Client: How does an antibody grip a surface where acidic side chains, which prefer water, lie beside hydrophobic ones, which avoid it? My target is a ribosome-associated protein from Micrococcaceae.

Target sequence: MLVGDNRGMSTKSETLAIRDDMIRLGQALKLANVVEDGVEAREAIQAGDIQVNGETETRRGRQLHAGDVITIPELNLDLRIETA

Starting antibody Fv: VH: QVQLVQSGAEVKKPGSSVKVSCKASGGSSNRRIVSWVRQAPGQGLEWMGWILPTFGPTNYAQKFQGRVIITADESSNTAYMELNSLKSEDTAVYYCAKTEFFIPPDDPGRYVYVLSIWGQGTMVTVSS VL: DIVLTQTPLSLPVSLGDQASISCRSSQSLLDSNGNENLHWYLQKPGQSPKLLIYKVSNRLSGVPDRFSGSGSGTDFTLKISRVEAEDLGVYFCSQYRRGMQYTFGAGTKLELK

Consultant: It has to cover the hydrophobic groups while leaving the charges solvated or paired. All structures and binding effects here come from computation, not measurement. Antibody residues are marked heavy or light, the rest are the target's, and numbering is sequential along each chain.

Client: What does the first step, heavy Arg110Ser with light Tyr96Phe, do?

Consultant: Computed binding goes down. These CDR3 residues only graze target Glu43 and Glu74, respectively. Losing a charge and a hydroxyl near acids may hurt, but the variant has no reliable pose to confirm that.

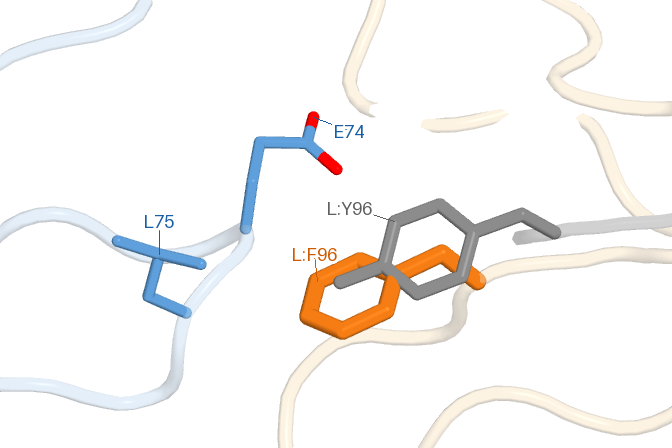
Light Tyr96Phe near target Glu74 and Leu75, with the old side chain gray, the new one orange and target residues blue. Only one of the repeated predictions is pictured each time, with dashes for its possible hydrogen bonds; a bond that most other predictions lack is treated as absent in the text.

Client: And heavy Thr58Val/Gly109Asn?

Consultant: It is predicted to bind worse. Heavy Thr58 brushes target Lys12, and the heavy Gly109 backbone hydrogen-bonds to Glu43. Asparagine might distort that loop, though the new geometry is uncertain.

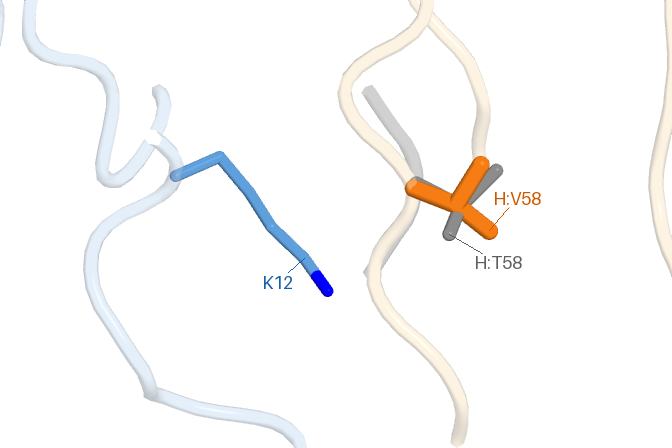
Heavy Thr58Val, overlaid on the earlier pose, beside target Lys12.

Client: What about heavy Leu52Asp/Pro57Ala in CDR-H2?

Consultant: That is predicted to weaken binding. Heavy Leu52 lightly touches target Asn33, Val34 and Leu77, while heavy Pro57 rests against Lys12. The new contacts are unclear, but aspartate probably suits such hydrophobic neighbors poorly.

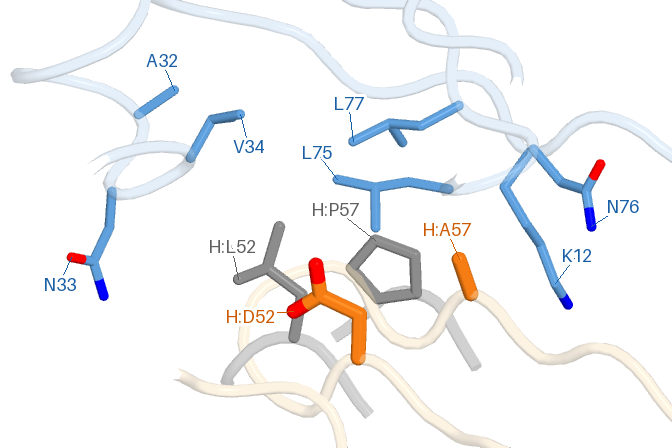
Heavy Leu52Asp/Pro57Ala with target Lys12, Asn33, Val34 and Leu77.

Client: Heavy Phe55Thr/Asn59Gln/Tyr111Asp with light Gly99His?

Consultant: This is expected to be a weaker binder. Heavy Phe55 lies against target Glu14, Ala32 and Leu79, and heavy Tyr111 hydrogen-bonds to Asp49; the other two positions hardly engage. Losing both rings and adding an acid near Asp49 are plausible causes, with no dependable pose to check.

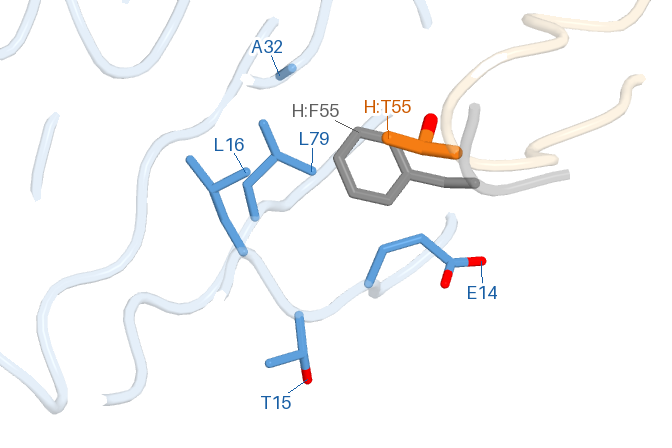
Heavy Phe55Thr, overlaid on the earlier pose, near target Glu14, Ala32 and Leu79.

Client: How does heavy Gly109Arg with light Tyr96Ile fare?

Consultant: Computed binding is about the same, so the start remains the current lead. The arginine only skims target Glu43, giving up the backbone hydrogen bond, and the isoleucine finds no steady partner. As the pose shifts, light Met100 meets Leu75, but light Asn33 loses its bond to Asp49. A positive charge near an acid does not guarantee a salt bridge.

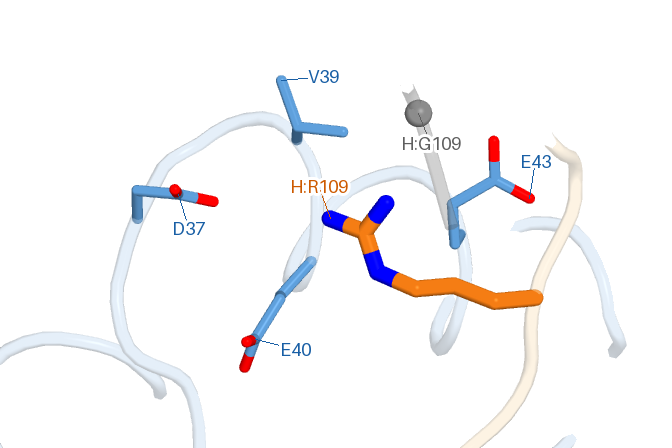
Heavy Gly109Arg near target Glu40 and Glu43, with the old binder overlaid on the new pose.

Client: And heavy Leu52Phe with light Gly99Leu?

Consultant: The pair is predicted to bind better and becomes the current lead. Where leucine scarcely reached, heavy Phe52 presses against target Asn33, Val34, Leu75 and Leu77, suggesting that the larger ring fills a hydrophobic patch. Light Leu99 adds packing against Glu74 and Asn76, so either mutation may contribute. The pose moves, sacrificing hydrogen bonds to Glu43 and Asp49.

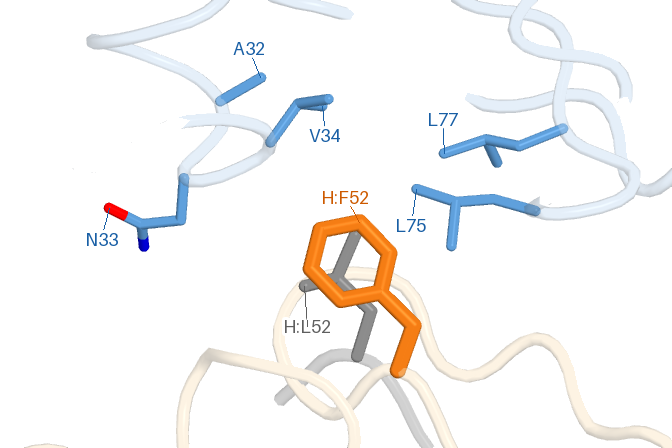
Heavy Leu52Phe among target Asn33, Val34, Leu75 and Leu77.

Client: What of heavy Arg31Ile/Arg32Lys with light Tyr96Arg/Arg98Asn?

Consultant: This step is predicted to destabilize the complex. In a shifted pose, heavy Ile31 loses target Asn33, and heavy Lys32 keeps the salt bridge to Glu36 but not Glu40, perhaps because lysine lacks arginine's broad charged head. Light Arg96 turns a hydrogen bond with Glu74 into a salt bridge, while light Asn98 loses a faint contact.

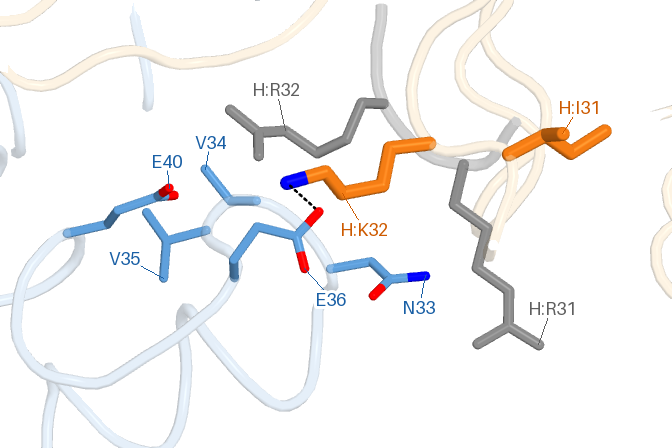
Heavy Arg31Ile/Arg32Lys with target Asn33, Glu36 and Glu40.

Client: Heavy Phe52Leu/Thr54Ala?

Consultant: Computed binding goes down sharply. This removes both the ring on the hydrophobic patch and the hydroxyl at a position that hydrogen-bonds to target Asn33. No trustworthy pose emerges, and the two effects cannot be separated.

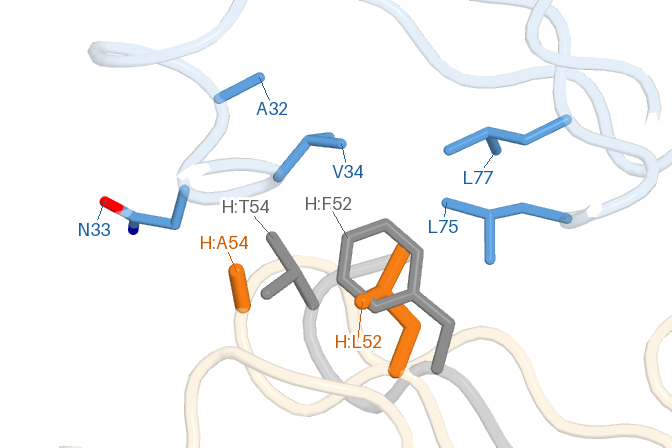
Heavy Phe52Leu/Thr54Ala near target Asn33, Val34, Leu75 and Leu77.

Client: How about heavy Ile51Leu/Phe101Leu/Tyr111Phe with light Arg98Lys?

Consultant: It is predicted to bind worse. Heavy position 101 moves from target Glu40 to Leu75, heavy Phe111 cannot hydrogen-bond to Asp49, and heavy Ile103 leaves Glu43; the other mutations are peripheral. Yet heavy Arg110 gains a salt bridge to Asp49, so the contacts only partly explain the result.

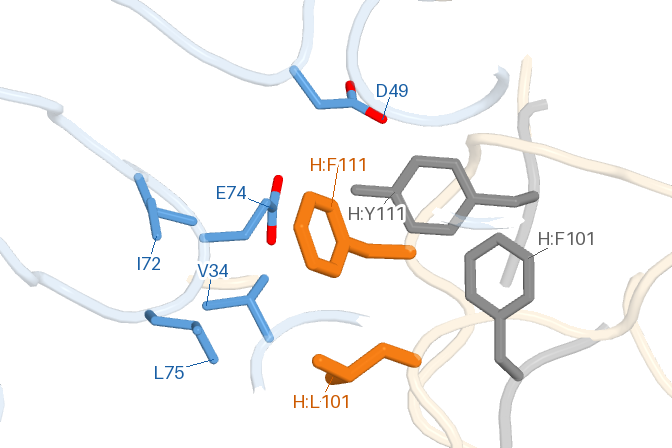
Heavy Phe101Leu/Tyr111Phe near target Asp49, Glu74 and Leu75, with the old binder overlaid on the new pose.

Client: And heavy Phe101Tyr with light Leu29Val?

Consultant: Computed binding goes up, making this the current lead. Heavy Tyr101 stays against target Glu40 and adds a hydrogen bond to Asp37, while heavy Tyr113 gains one to Glu40. Hydroxyl donors suit carboxylates, so tyrosine is the likelier cause. Light position 29 has no steady contact before or after, but could act indirectly.

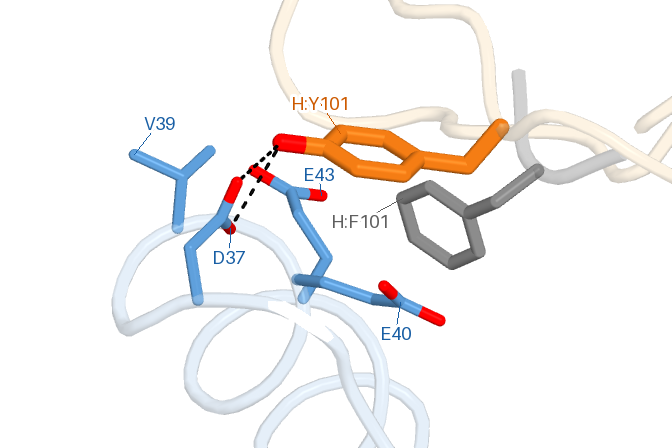
Heavy Phe101Tyr with target Asp37 and Glu40.

Client: What happens with heavy Arg32Lys/Thr99Ser and light Asn33Asp/Arg98Asn?

Consultant: The result is expected to be a much weaker binder. In the current lead, heavy Arg32 pairs with target Glu36 and Glu40, and light Arg98 with Asp49; heavy Thr99 has no steady contact. Disturbing those bridges while putting light Asp33 near Asp49 probably spoils the charge match, though the variant cannot be placed reliably.

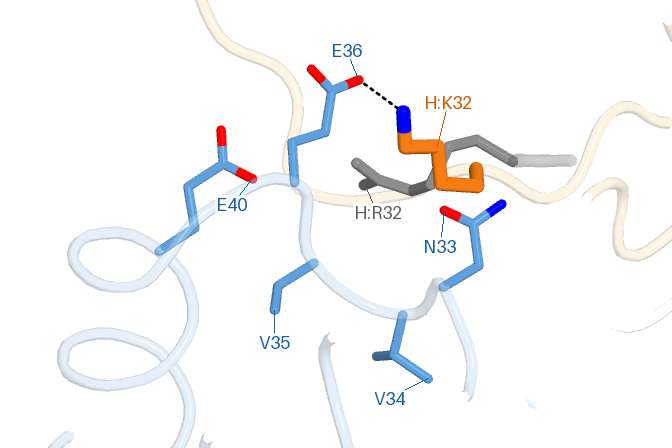
Heavy Arg32Lys near target Glu36 and Glu40.

Client: Heavy Arg32Tyr with light Leu99Thr?

Consultant: That is predicted to weaken binding greatly. Tyrosine cannot replace the salt bridges to target Glu36 and Glu40, whereas light Leu99 by now only brushes Glu74. Suspicion falls on losing the arginine, although the new arrangement is unresolved.

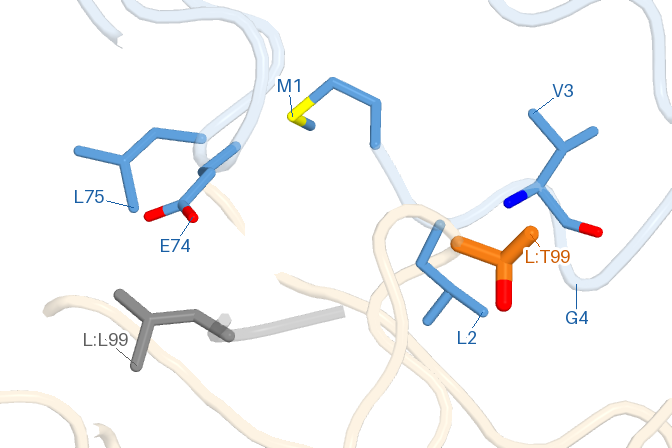
Light Leu99Thr, overlaid on the earlier pose, near target Glu74 and Leu75.

Client: What about heavy Ile33Lys/Thr99Glu/Ile103Ser with light Met100Asn?

Consultant: Together they are predicted to stabilize the complex, and all enter the current lead. Heavy Lys33 trades isoleucine's packing against target Leu75 for contact with Glu74, including a hydrogen bond to its backbone. The other new residues have no steady target partners. The pose shifts, bringing heavy Ser29 to Glu36 and heavy Arg31 against Val34 and Val35, while heavy Phe52 loses some packing and heavy Tyr111 its bond to Asp49. The gain may reflect a better-seated CDR-H1.

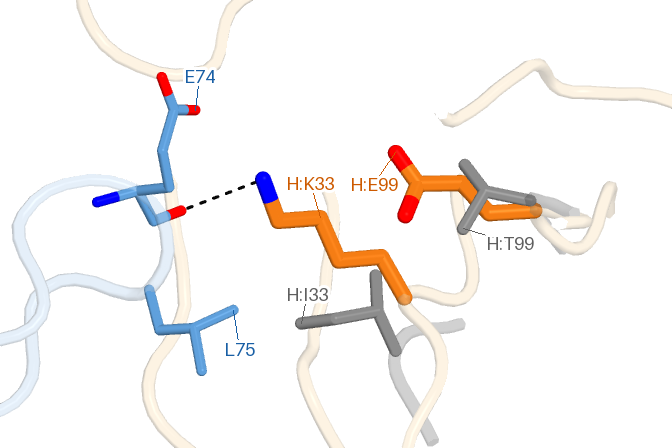
Heavy Ile33Lys/Thr99Glu near target Glu74 and Leu75, with the old binder overlaid on the new pose.

Client: And heavy Arg31Tyr/Gly56Ile/Tyr111Phe with light Asn100Ile?

Consultant: It is predicted to bind far worse. Heavy Arg31 now runs along target Asn33 through Glu36, hydrogen-bonding to the former and forming a salt bridge with the latter. The other positions engage less, so replacing it may be the main cost, but no credible pose shows this.

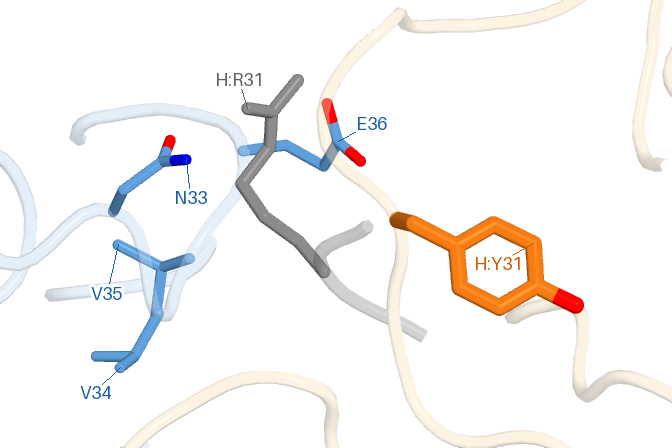
Heavy Arg31Tyr, overlaid on the earlier pose, along target Asn33 through Glu36.

Client: Heavy Phe55His/Thr58Gln?

Consultant: Computed binding drops steeply. Heavy Phe55 nestles among target Glu14, Ala32, Val34, Leu77 and Leu79, and the heavy Thr58 backbone bonds to Asn76. Polar histidine probably fits that largely hydrophobic patch poorly, though its contacts remain unknown.

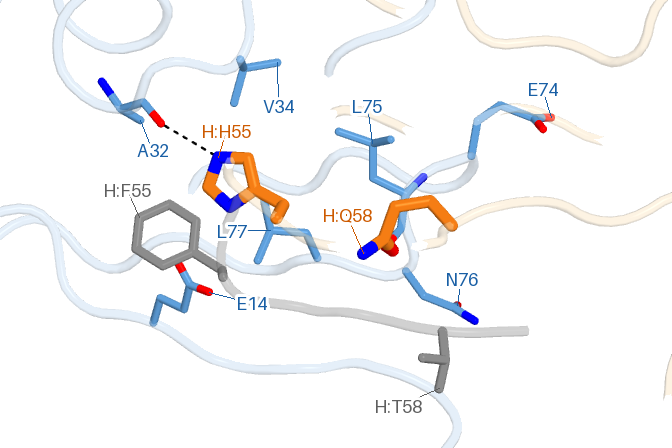
Heavy Phe55His/Thr58Gln with target Ala32, Val34, Asn76 and Leu77.

Client: How does heavy Arg31Ile/Arg32Lys/Pro57Val/Thr58Ser do?

Consultant: This step is predicted to destabilize the complex severely. It replaces the arginines paired with target Glu36 and Glu40, along with CDR-H2 residues that meet Leu75 and Asn76. Without a settled pose, either loop could be responsible.

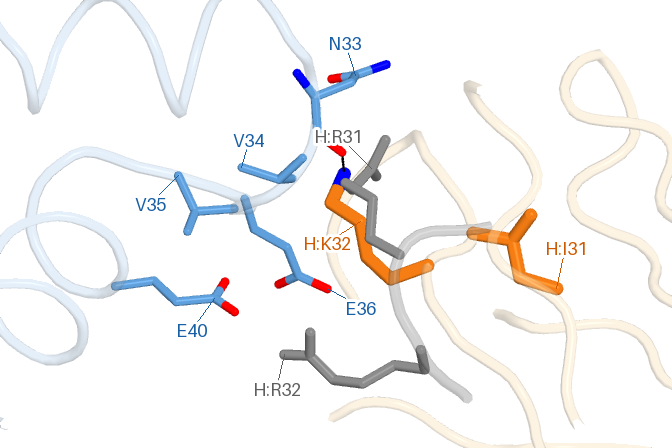
Heavy Arg31Ile/Arg32Lys beside target Asn33, Glu36 and Glu40.

Client: Which design is best overall?

Consultant: The one carrying heavy Ile33Lys/Leu52Phe/Thr99Glu/Phe101Tyr/Ile103Ser and light Leu29Val/Gly99Leu/Met100Asn. It is predicted to bind far better than the start, with a confidently modelled interface.

Final sequence: VH: QVQLVQSGAEVKKPGSSVKVSCKASGGSSNRRKVSWVRQAPGQGLEWMGWIFPTFGPTNYAQKFQGRVIITADESSNTAYMELNSLKSEDTAVYYCAKEEYFSPPDDPGRYVYVLSIWGQGTMVTVSS VL: DIVLTQTPLSLPVSLGDQASISCRSSQSVLDSNGNENLHWYLQKPGQSPKLLIYKVSNRLSGVPDRFSGSGSGTDFTLKISRVEAEDLGVYFCSQYRRLNQYTFGAGTKLELK

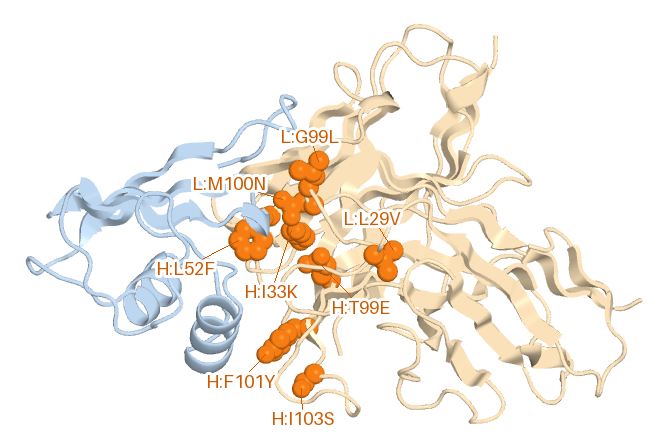
The final complex, with the target pale blue, the binder pale orange and side chains that differ from the start as orange spheres.

Client: So what does this target want from a binder?

Consultant: The predictions favor hydrophobic rings flanked by positive charges and hydrogen-bond donors. Heavy Phe52 and Phe55 cover the patch around target Val34, Leu75, Leu77 and Leu79, supported by heavy Trp50 and Pro57, while heavy Thr54 bonds to Asn33. Heavy Arg31 and Arg32 pair with Glu36 and Glu40, and heavy Lys33 reaches the Glu74 backbone. Heavy Tyr113, light Asn33 and light Tyr96 donate hydrogen bonds to Glu40, Asp49 and Glu74, respectively.

Heavy Tyr101 and light Leu99 arrive in favorable steps but are not among the final contacts, so their roles are less certain. The heavy framework's contacts with the target's N-terminal tail are untested.

The predictions argue against smaller or polar residues at heavy 52 and 55, replacing heavy Arg31 or Arg32, even the latter with lysine, and placing acids beside target Asp49. Because every step combines mutations, these single-position preferences remain inferences.